# Fitting a nanobody to the charged sheet of ribosomal protein bS6

A surface that mixes greasy and charged side chains poses an awkward problem. Covering the nonpolar groups is favorable, but it also strips water from the charges beside them, which then need other partners. The site considered here is such a surface, a face of β-strands and adjoining loops on small ribosomal subunit protein bS6 from Corynebacterium aurimucosum. The binder is a nanobody, whose variable loops are called CDR1, CDR2 and CDR3.

Target sequence: MRHYEVMIILDPNQDERTVTPSLDKFLEAIRKDGGKVEKVDVWGKRRLAYPINKKEEGIYAVVELECESHSVLELDRRLNLNDSILRTKVLRTDSK

Starting nanobody: EVQLVESGGGLVQAGGFLRLSCELRGSTSDDLDMAWFRQAPGKEREFVAGMSDEIEYAEFVKGRFTISRDNAKSTVYLQMSSLKPEDTAIYFCARLLSFTGFLKPEGYEYWGRGTQVTVSS

In silico complex, binder last:
Amino acid sequence: MRHYEVMIILDPNQDERTVTPSLDKFLEAIRKDGGKVEKVDVWGKRRLAYPINKKEEGIYAVVELECESHSVLELDRRLNLNDSILRTKVLRTDSK
Amino acid sequence: EVQLVESGGGLVQAGGFLRLSCELRGSTSDDLDMAWFRQAPGKEREFVAGMSDEIEYAEFVKGRFTISRDNAKSTVYLQMSSLKPEDTAIYFCARLLSFTGFLKPEGYEYWGRGTQVTVSS
């Protein structure tokens, strides 16, 4: 088990209050693999350093996980298939 | 092995300018999420500017510095202008390790060796 942070940038044209519920369906796979979702932190709408799909803003959320590498990679793959998600990034926070 | 190499420091008079460079070497990742920190003698490292999918500047920067990157060169820059004697420090770059630690040294890894910036009055 390793510790990960996943930054998820969502399409700004949605209600921020719906972000956590919409992410929970993806995060359930982490729990089913025996991992743990430690925190889901919605940072809100922020300006992007560079445009993504002609959007200049995105809704930022950070998820803290304890799971196997294959679980976070599958999560990342599934998130990127979703049209509401502009970008994901994964950091292993216990790497050196 | 992953290395960050800073360059561009030097001695400059107050009101002057410098451009610092931080080159990422030895990485198989294209990740240029990096920040500049500085450390004066007897003080802790403090955040100066960082770039990921968002850009942040420390309050003391007040528009005087600009962070940018060139992905083709695997390099992040800090353009420094209107330099003050208070900016005198060793400037370090580091790669982001934790999104929640974006403004803190503990959120970073692979620290460079630093480049000295000295601003004379």

All structures and binding outcomes here are computer predictions, not measurements. Residues are numbered sequentially along each chain, without an antibody numbering scheme. Every swap is in the binder, and each variant is built on and compared with the running best, initially the starting nanobody.

## Around the target's Lys89

The first swap is Asp31Tyr in CDR1, where the aspartate makes no lasting contact with the target. Predicted binding is better than that of the starting design, so this variant becomes the running best. The tyrosine lies against the target's Lys89 and Val90 and hydrogen-bonds to the Val90 backbone. Its long, flat side chain probably reaches surface that aspartate cannot.

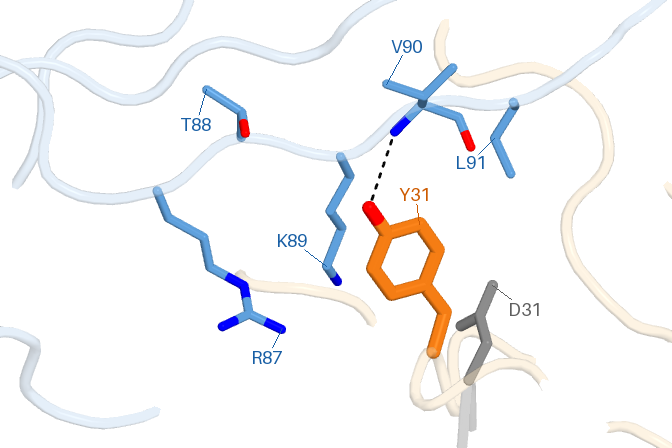
Asp31Tyr beside the target's Lys89 and Val90, with the old side chain in gray, the new one in orange and target residues in blue. Throughout, dashed lines are the polar contacts of just the one model drawn; the text counts only contacts that most of the models share.

The next variant combines Tyr31Phe, which removes that hydrogen-bonding hydroxyl, with Ser52Gly in CDR2, where serine only grazes the target's Ala49 and Lys89. With these swaps, affinity is expected to fall sharply. No reliable bound arrangement emerges. The missing hydroxyl could matter, as could a loop loosened by glycine, but the two cannot be separated.

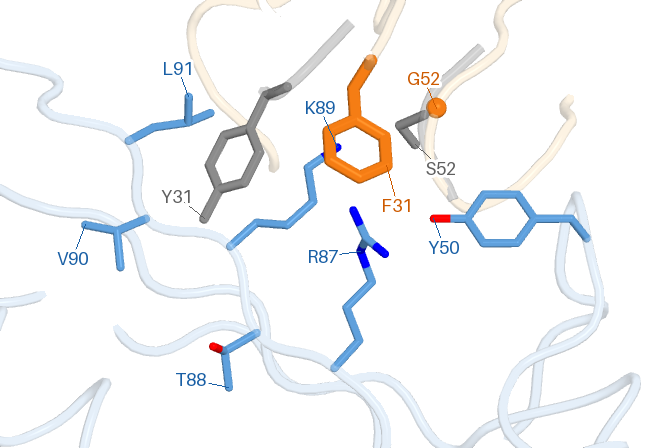
Tyr31Phe and Ser52Gly, with the target's Tyr50 and the stretch from Arg87 to Leu91.

Asp33Gln in CDR1 comes together with Ile55Lys in CDR2. The aspartate forms a salt bridge with the target's Lys89, while the isoleucine rests on its Ala49. Introducing the pair greatly decreases predicted affinity, and the binder cannot be placed with confidence. Trading an acid for an amide and adding a lysine both make the binder more positive, which plausibly suits this basic region poorly.

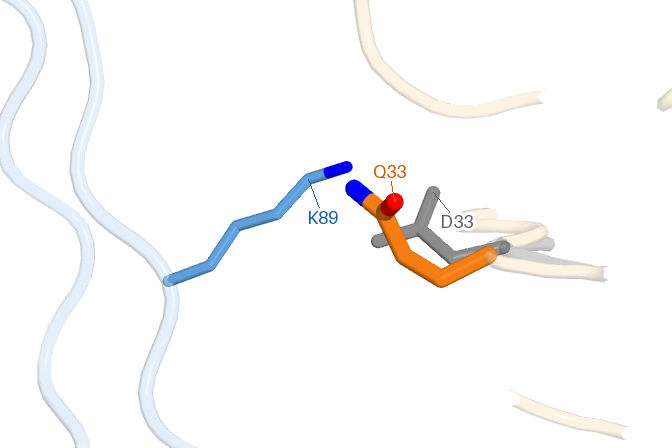
Asp33Gln near the target's Lys89, with the variant laid onto the earlier design's pose.

Tyr31Ile is paired with Leu97Phe in CDR3. Beforehand, the tyrosine lies on the target's Lys89 and Val90, and the leucine touches its Thr93. Modelled binding is far worse than that of the running best. Ile31 finds no stable contact, Phe97 still meets Thr93, and the CDR2 contacts rearrange. Losing the tyrosine's reach is a likely contributor, although the phenylalanine may also cost something.

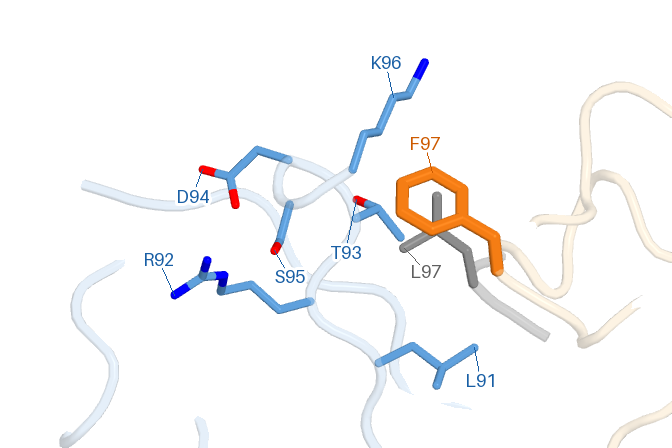
Leu97Phe alongside the target's Leu91 to Lys96, including Thr93.

Asp33Tyr, made alone, replaces the acid that pairs with the target's Lys89. Affinity is predicted to drop steeply. Tyr33 merely brushes the target's Leu91, and the whole binder shifts: its Tyr31 moves from the target's Lys89 to Arg92, while its Glu54 and Glu56 take up Lys89. This suggests that the small acid at position 33 helps hold the binder in register, a job a bulky neutral ring cannot do.

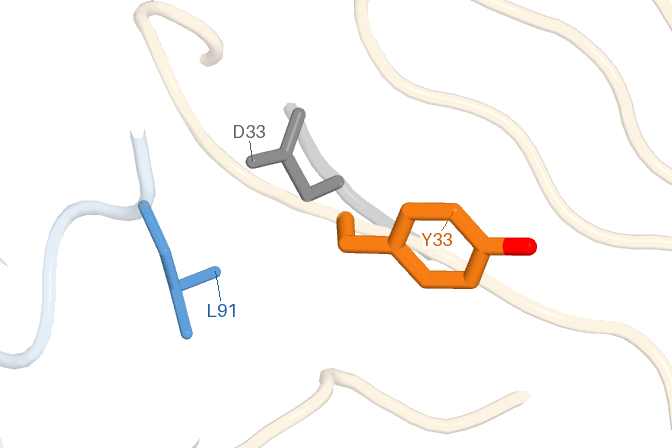
Asp33Tyr and the target's Leu91, with the old binder laid onto the new pose.

Asp53Leu in CDR2 and Phe99Ile in CDR3 alter two well-connected residues. Asp53 forms salt bridges with the target's Arg87 and Lys89, contacts its Ile9 and Tyr60, and makes backbone hydrogen bonds with its Ala49 and Tyr60. Phe99 covers the target's Met7, Leu91, Glu5 and Lys89, and its backbone bonds to Glu5. Introducing both swaps severely weakens predicted binding, leaving no trustworthy pose. Lost charge pairing, lost aromatic surface or both could be responsible.

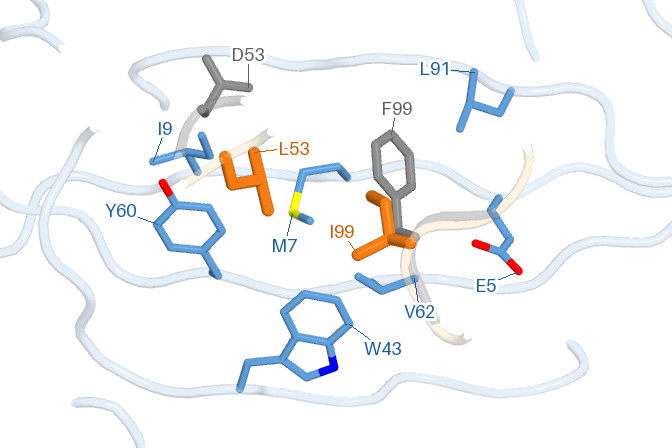
Asp53Leu and Phe99Ile near the target's Met7, Ile9, Tyr60 and Leu91, with the variant laid onto the earlier design's pose.

Tyr31Val changes only the CDR1 residue that lies on the target's Lys89 and Val90. Computed binding is worse than that of the running best. Valine makes just glancing contact with Lys89, and the hydrogen bond disappears. Being nonpolar is apparently not enough here, since a short, branched side chain hardly spans the gap.

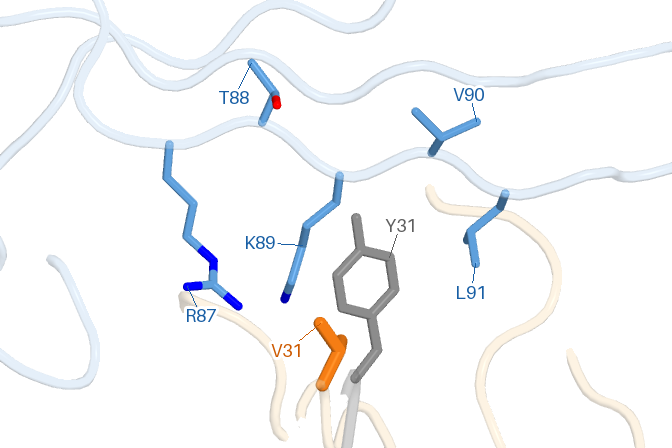
Tyr31Val beside the target's Lys89 and Val90.

## CDR3 and the rim of the site

Glu56Asn in CDR2 and Phe102Arg in CDR3 replace residues that have no persistent contact with the target. With this pair, affinity is expected to increase, and the variant becomes the running best, carrying Asp31Tyr with it. Asn56 remains out of contact, but Arg102 lies against the target's Trp43, despite a like charge close by on its Arg46. The binder's Glu54 also gains contact with the target's Tyr60, and its Thr100 with Glu5. Arginine against an aromatic ring is often favorable and may explain the gain, though neither swap is tested alone.

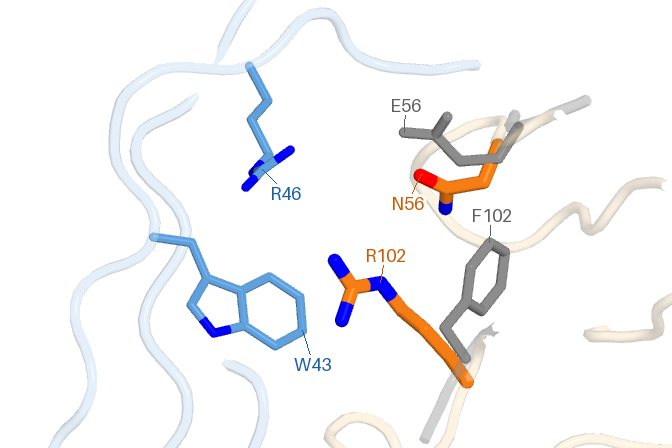
Phe102Arg and Glu56Asn, with the target's Trp43 and Arg46.

Leu96Phe and Glu106Thr both fall in CDR3. The leucine sits against the target's Leu91, and the glutamate only skims its Lys96. Introducing them lowers predicted affinity by a wide margin. Phe96 still touches Leu91, Thr106 has no regular partner, and the binder's Asp53 exchanges the target's Tyr60 for Met7. These modest contact changes do not explain so large a loss.

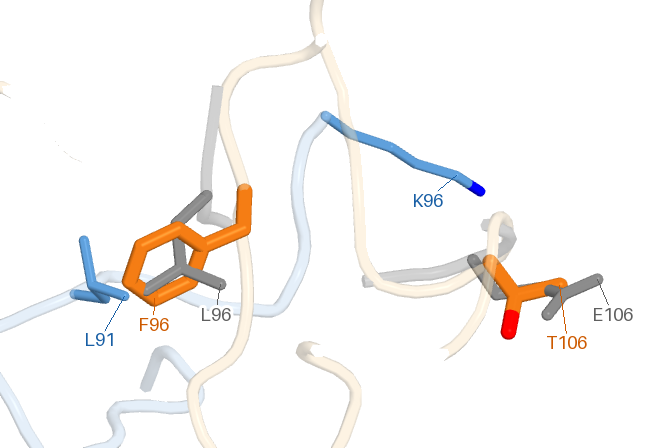
Leu96Phe and Glu106Thr, with the target's Leu91 and Lys96.

Tyr31Lys returns to CDR1, where in the current running best the ring rests on the target's Lys89 and Leu91. Predicted binding is much worse, and no convincing complex forms. Lysine is long, but it lacks the flat face and would bring a positive charge toward Lys89, which may be why it costs more than valine does.

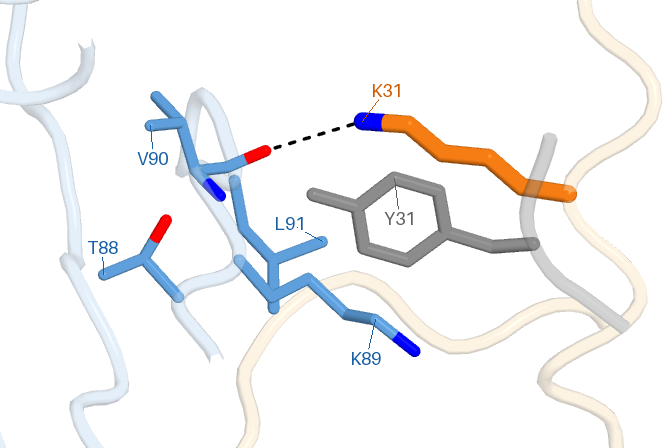
Tyr31Lys near the target's Lys89 and Leu91.

Ser98Gly removes a CDR3 side chain at a position that hydrogen-bonds to the target's Glu5. In this case affinity is expected to decrease greatly. The binder's placement becomes uncertain. Glycine both lacks the hydroxyl and frees the backbone, so it may unsettle the loop that presents the neighboring Phe99.

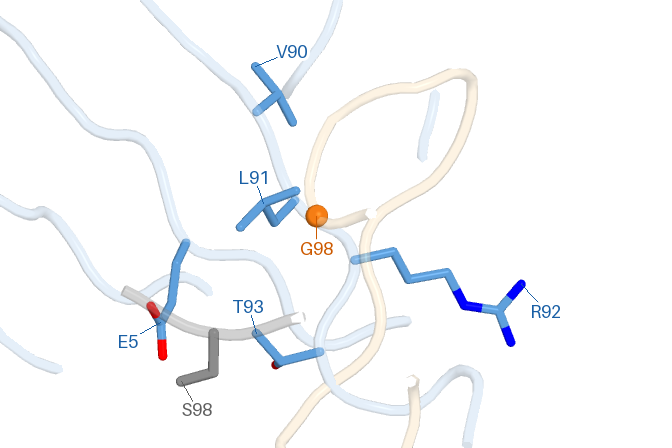
Ser98Gly near the target's Glu5, with the variant laid onto the earlier design's pose.

## CDR2 beside the target's arginines

Glu54Arg is combined with Leu97Phe. The CDR2 glutamate forms a salt bridge with the target's Arg46 and touches its Tyr60, while the leucine now contacts its Lys96. Introducing these swaps brings a large fall in predicted affinity. Arg54 presses against Arg46, like charge against like, and Phe97 touches the target's Thr93. The binder also loses contacts with the target's Tyr50, Lys89 and Leu91. Repulsion is a reasonable suspect, but Leu97Phe again complicates the reading.

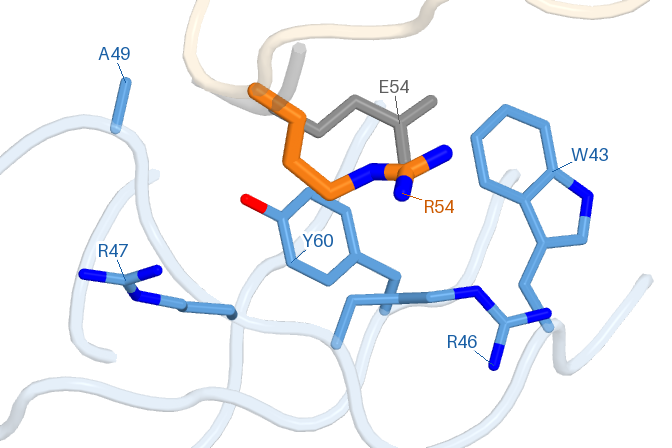
Glu54Arg beside the target's Arg46 and Tyr60.

Glu54Lys reverses the charge of the same partner of the target's Arg46, with no accompanying swap. Modelled binding is far poorer than that of the running best. No dependable pose is found. Together with the arginine variant, this suggests that a positive charge at position 54 is badly tolerated, presumably because it faces Arg46.

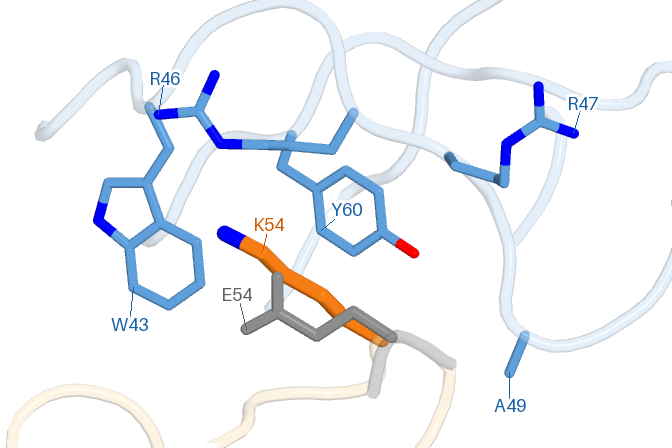
Glu54Lys near the target's Arg46 and Tyr60.

Asp53Met and Arg102Trp replace the acid that bridges the target's Arg87 and Lys89 and the arginine that lies on its Trp43. With both in place, affinity is predicted to decrease heavily. Met53 keeps the backbone hydrogen bonds and nestles among the target's Met7, Ile9, Arg87, Thr88 and Lys89, but it cannot form salt bridges. Trp102 makes no lasting contact, and the binder's Phe99 loses some packing. Covering basic residues without a countercharge is probably costly, though the lost Trp43 contact may share the blame.

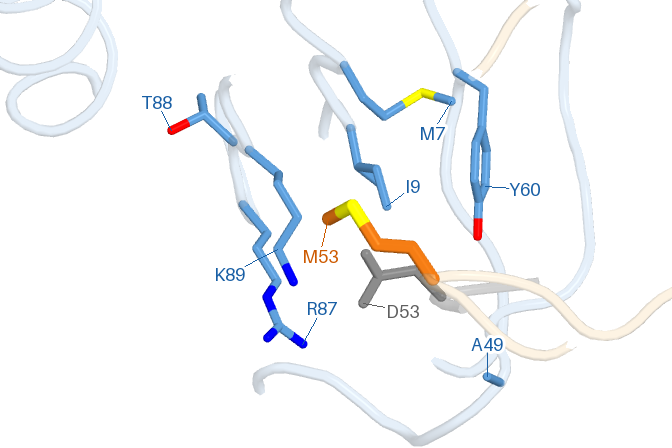
Asp53Met among the target's Met7, Ile9, Arg87 and Lys89.

## The acidic patch around the target's Glu5

Thr100Leu changes a CDR3 residue that touches the target's Glu5 and hydrogen-bonds to it through both side chain and backbone. Introducing it leaves predicted affinity about unchanged, and the running best stays. Leucine keeps the backbone bond and reaches the target's Asp41, Val62 and Glu64. Its extra packing may offset the loss of the side-chain bond and of the salt bridge between the binder's Glu54 and the target's Arg46.

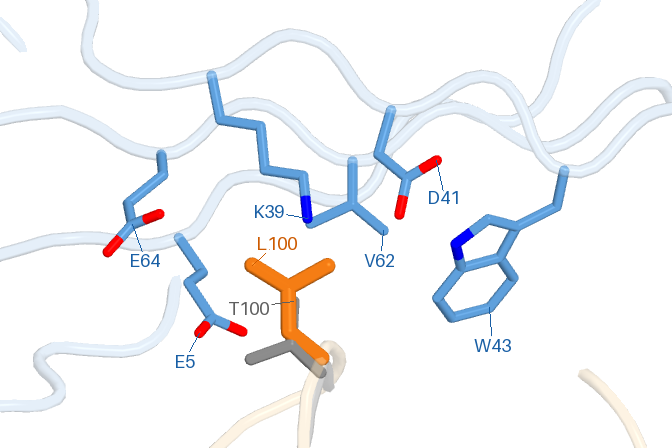
Thr100Leu with the target's Glu5, Asp41, Val62 and Glu64.

Ile55Val shortens the CDR2 residue resting on the target's Ala49, while Thr100Arg replaces the same threonine at its Glu5. Predicted binding is on par with that of the running best, so neither swap is kept. Arg100 retains the backbone bond and forms salt bridges with the target's Asp41 and Glu64, but also approaches its positive Lys39. Val55 scarcely reaches Ala49, and the binder's Met51 leaves the target's Tyr50. Gains and losses may cancel, and exposed salt bridges often add little.

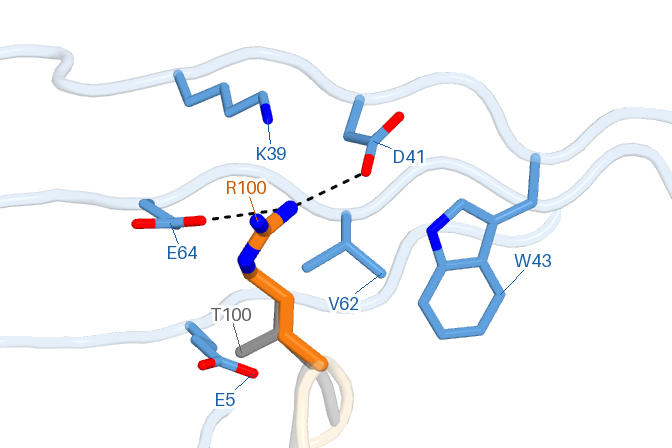
Thr100Arg with the target's Glu5, Lys39, Asp41 and Glu64.

## What the target wants from a binder

The best design overall carries Asp31Tyr, Glu56Asn and Phe102Arg. It is predicted to bind far better than the starting nanobody, with moderate confidence in the modelled interface.

Final sequence: EVQLVESGGGLVQAGGFLRLSCELRGSTSDYLDMAWFRQAPGKEREFVAGMSDEINYAEFVKGRFTISRDNAKSTVYLQMSSLKPEDTAIYFCARLLSFTGRLKPEGYEYWGRGTQVTVSS

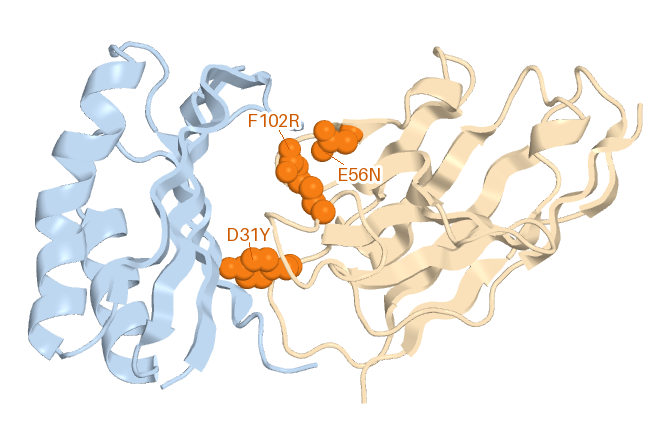
The final complex, with the target in pale blue, the binder in pale orange and side chains that differ from the start as orange spheres.

The predictions favor acids facing the target's basic residues: binder Asp33 at Lys89, Asp53 between Arg87 and Lys89, and Glu54 near Arg46. The evidence is most direct at positions 33 and 54, although at 54 avoiding a positive charge seems to matter more than keeping the salt bridge.

They also favor tyrosine at binder position 31, lying along the target's Lys89 and Leu91, and serine at 98, bonding to its Glu5. The binder's Phe99 covers the nonpolar patch around the target's Met7, Val62 and Leu91, and its Arg102 meets Trp43, though neither is tested in isolation. Position 100 appears permissive, with threonine, leucine and arginine all keeping the backbone bond to the target's Glu5.

The modelled results argue against lysine or short branched residues at binder position 31, a bulky ring at 33, a positive charge at 54 and glycine at 98. On evidence from paired swaps only, they also discourage nonpolar replacements for Asp53 and phenylalanine at 96 or 97.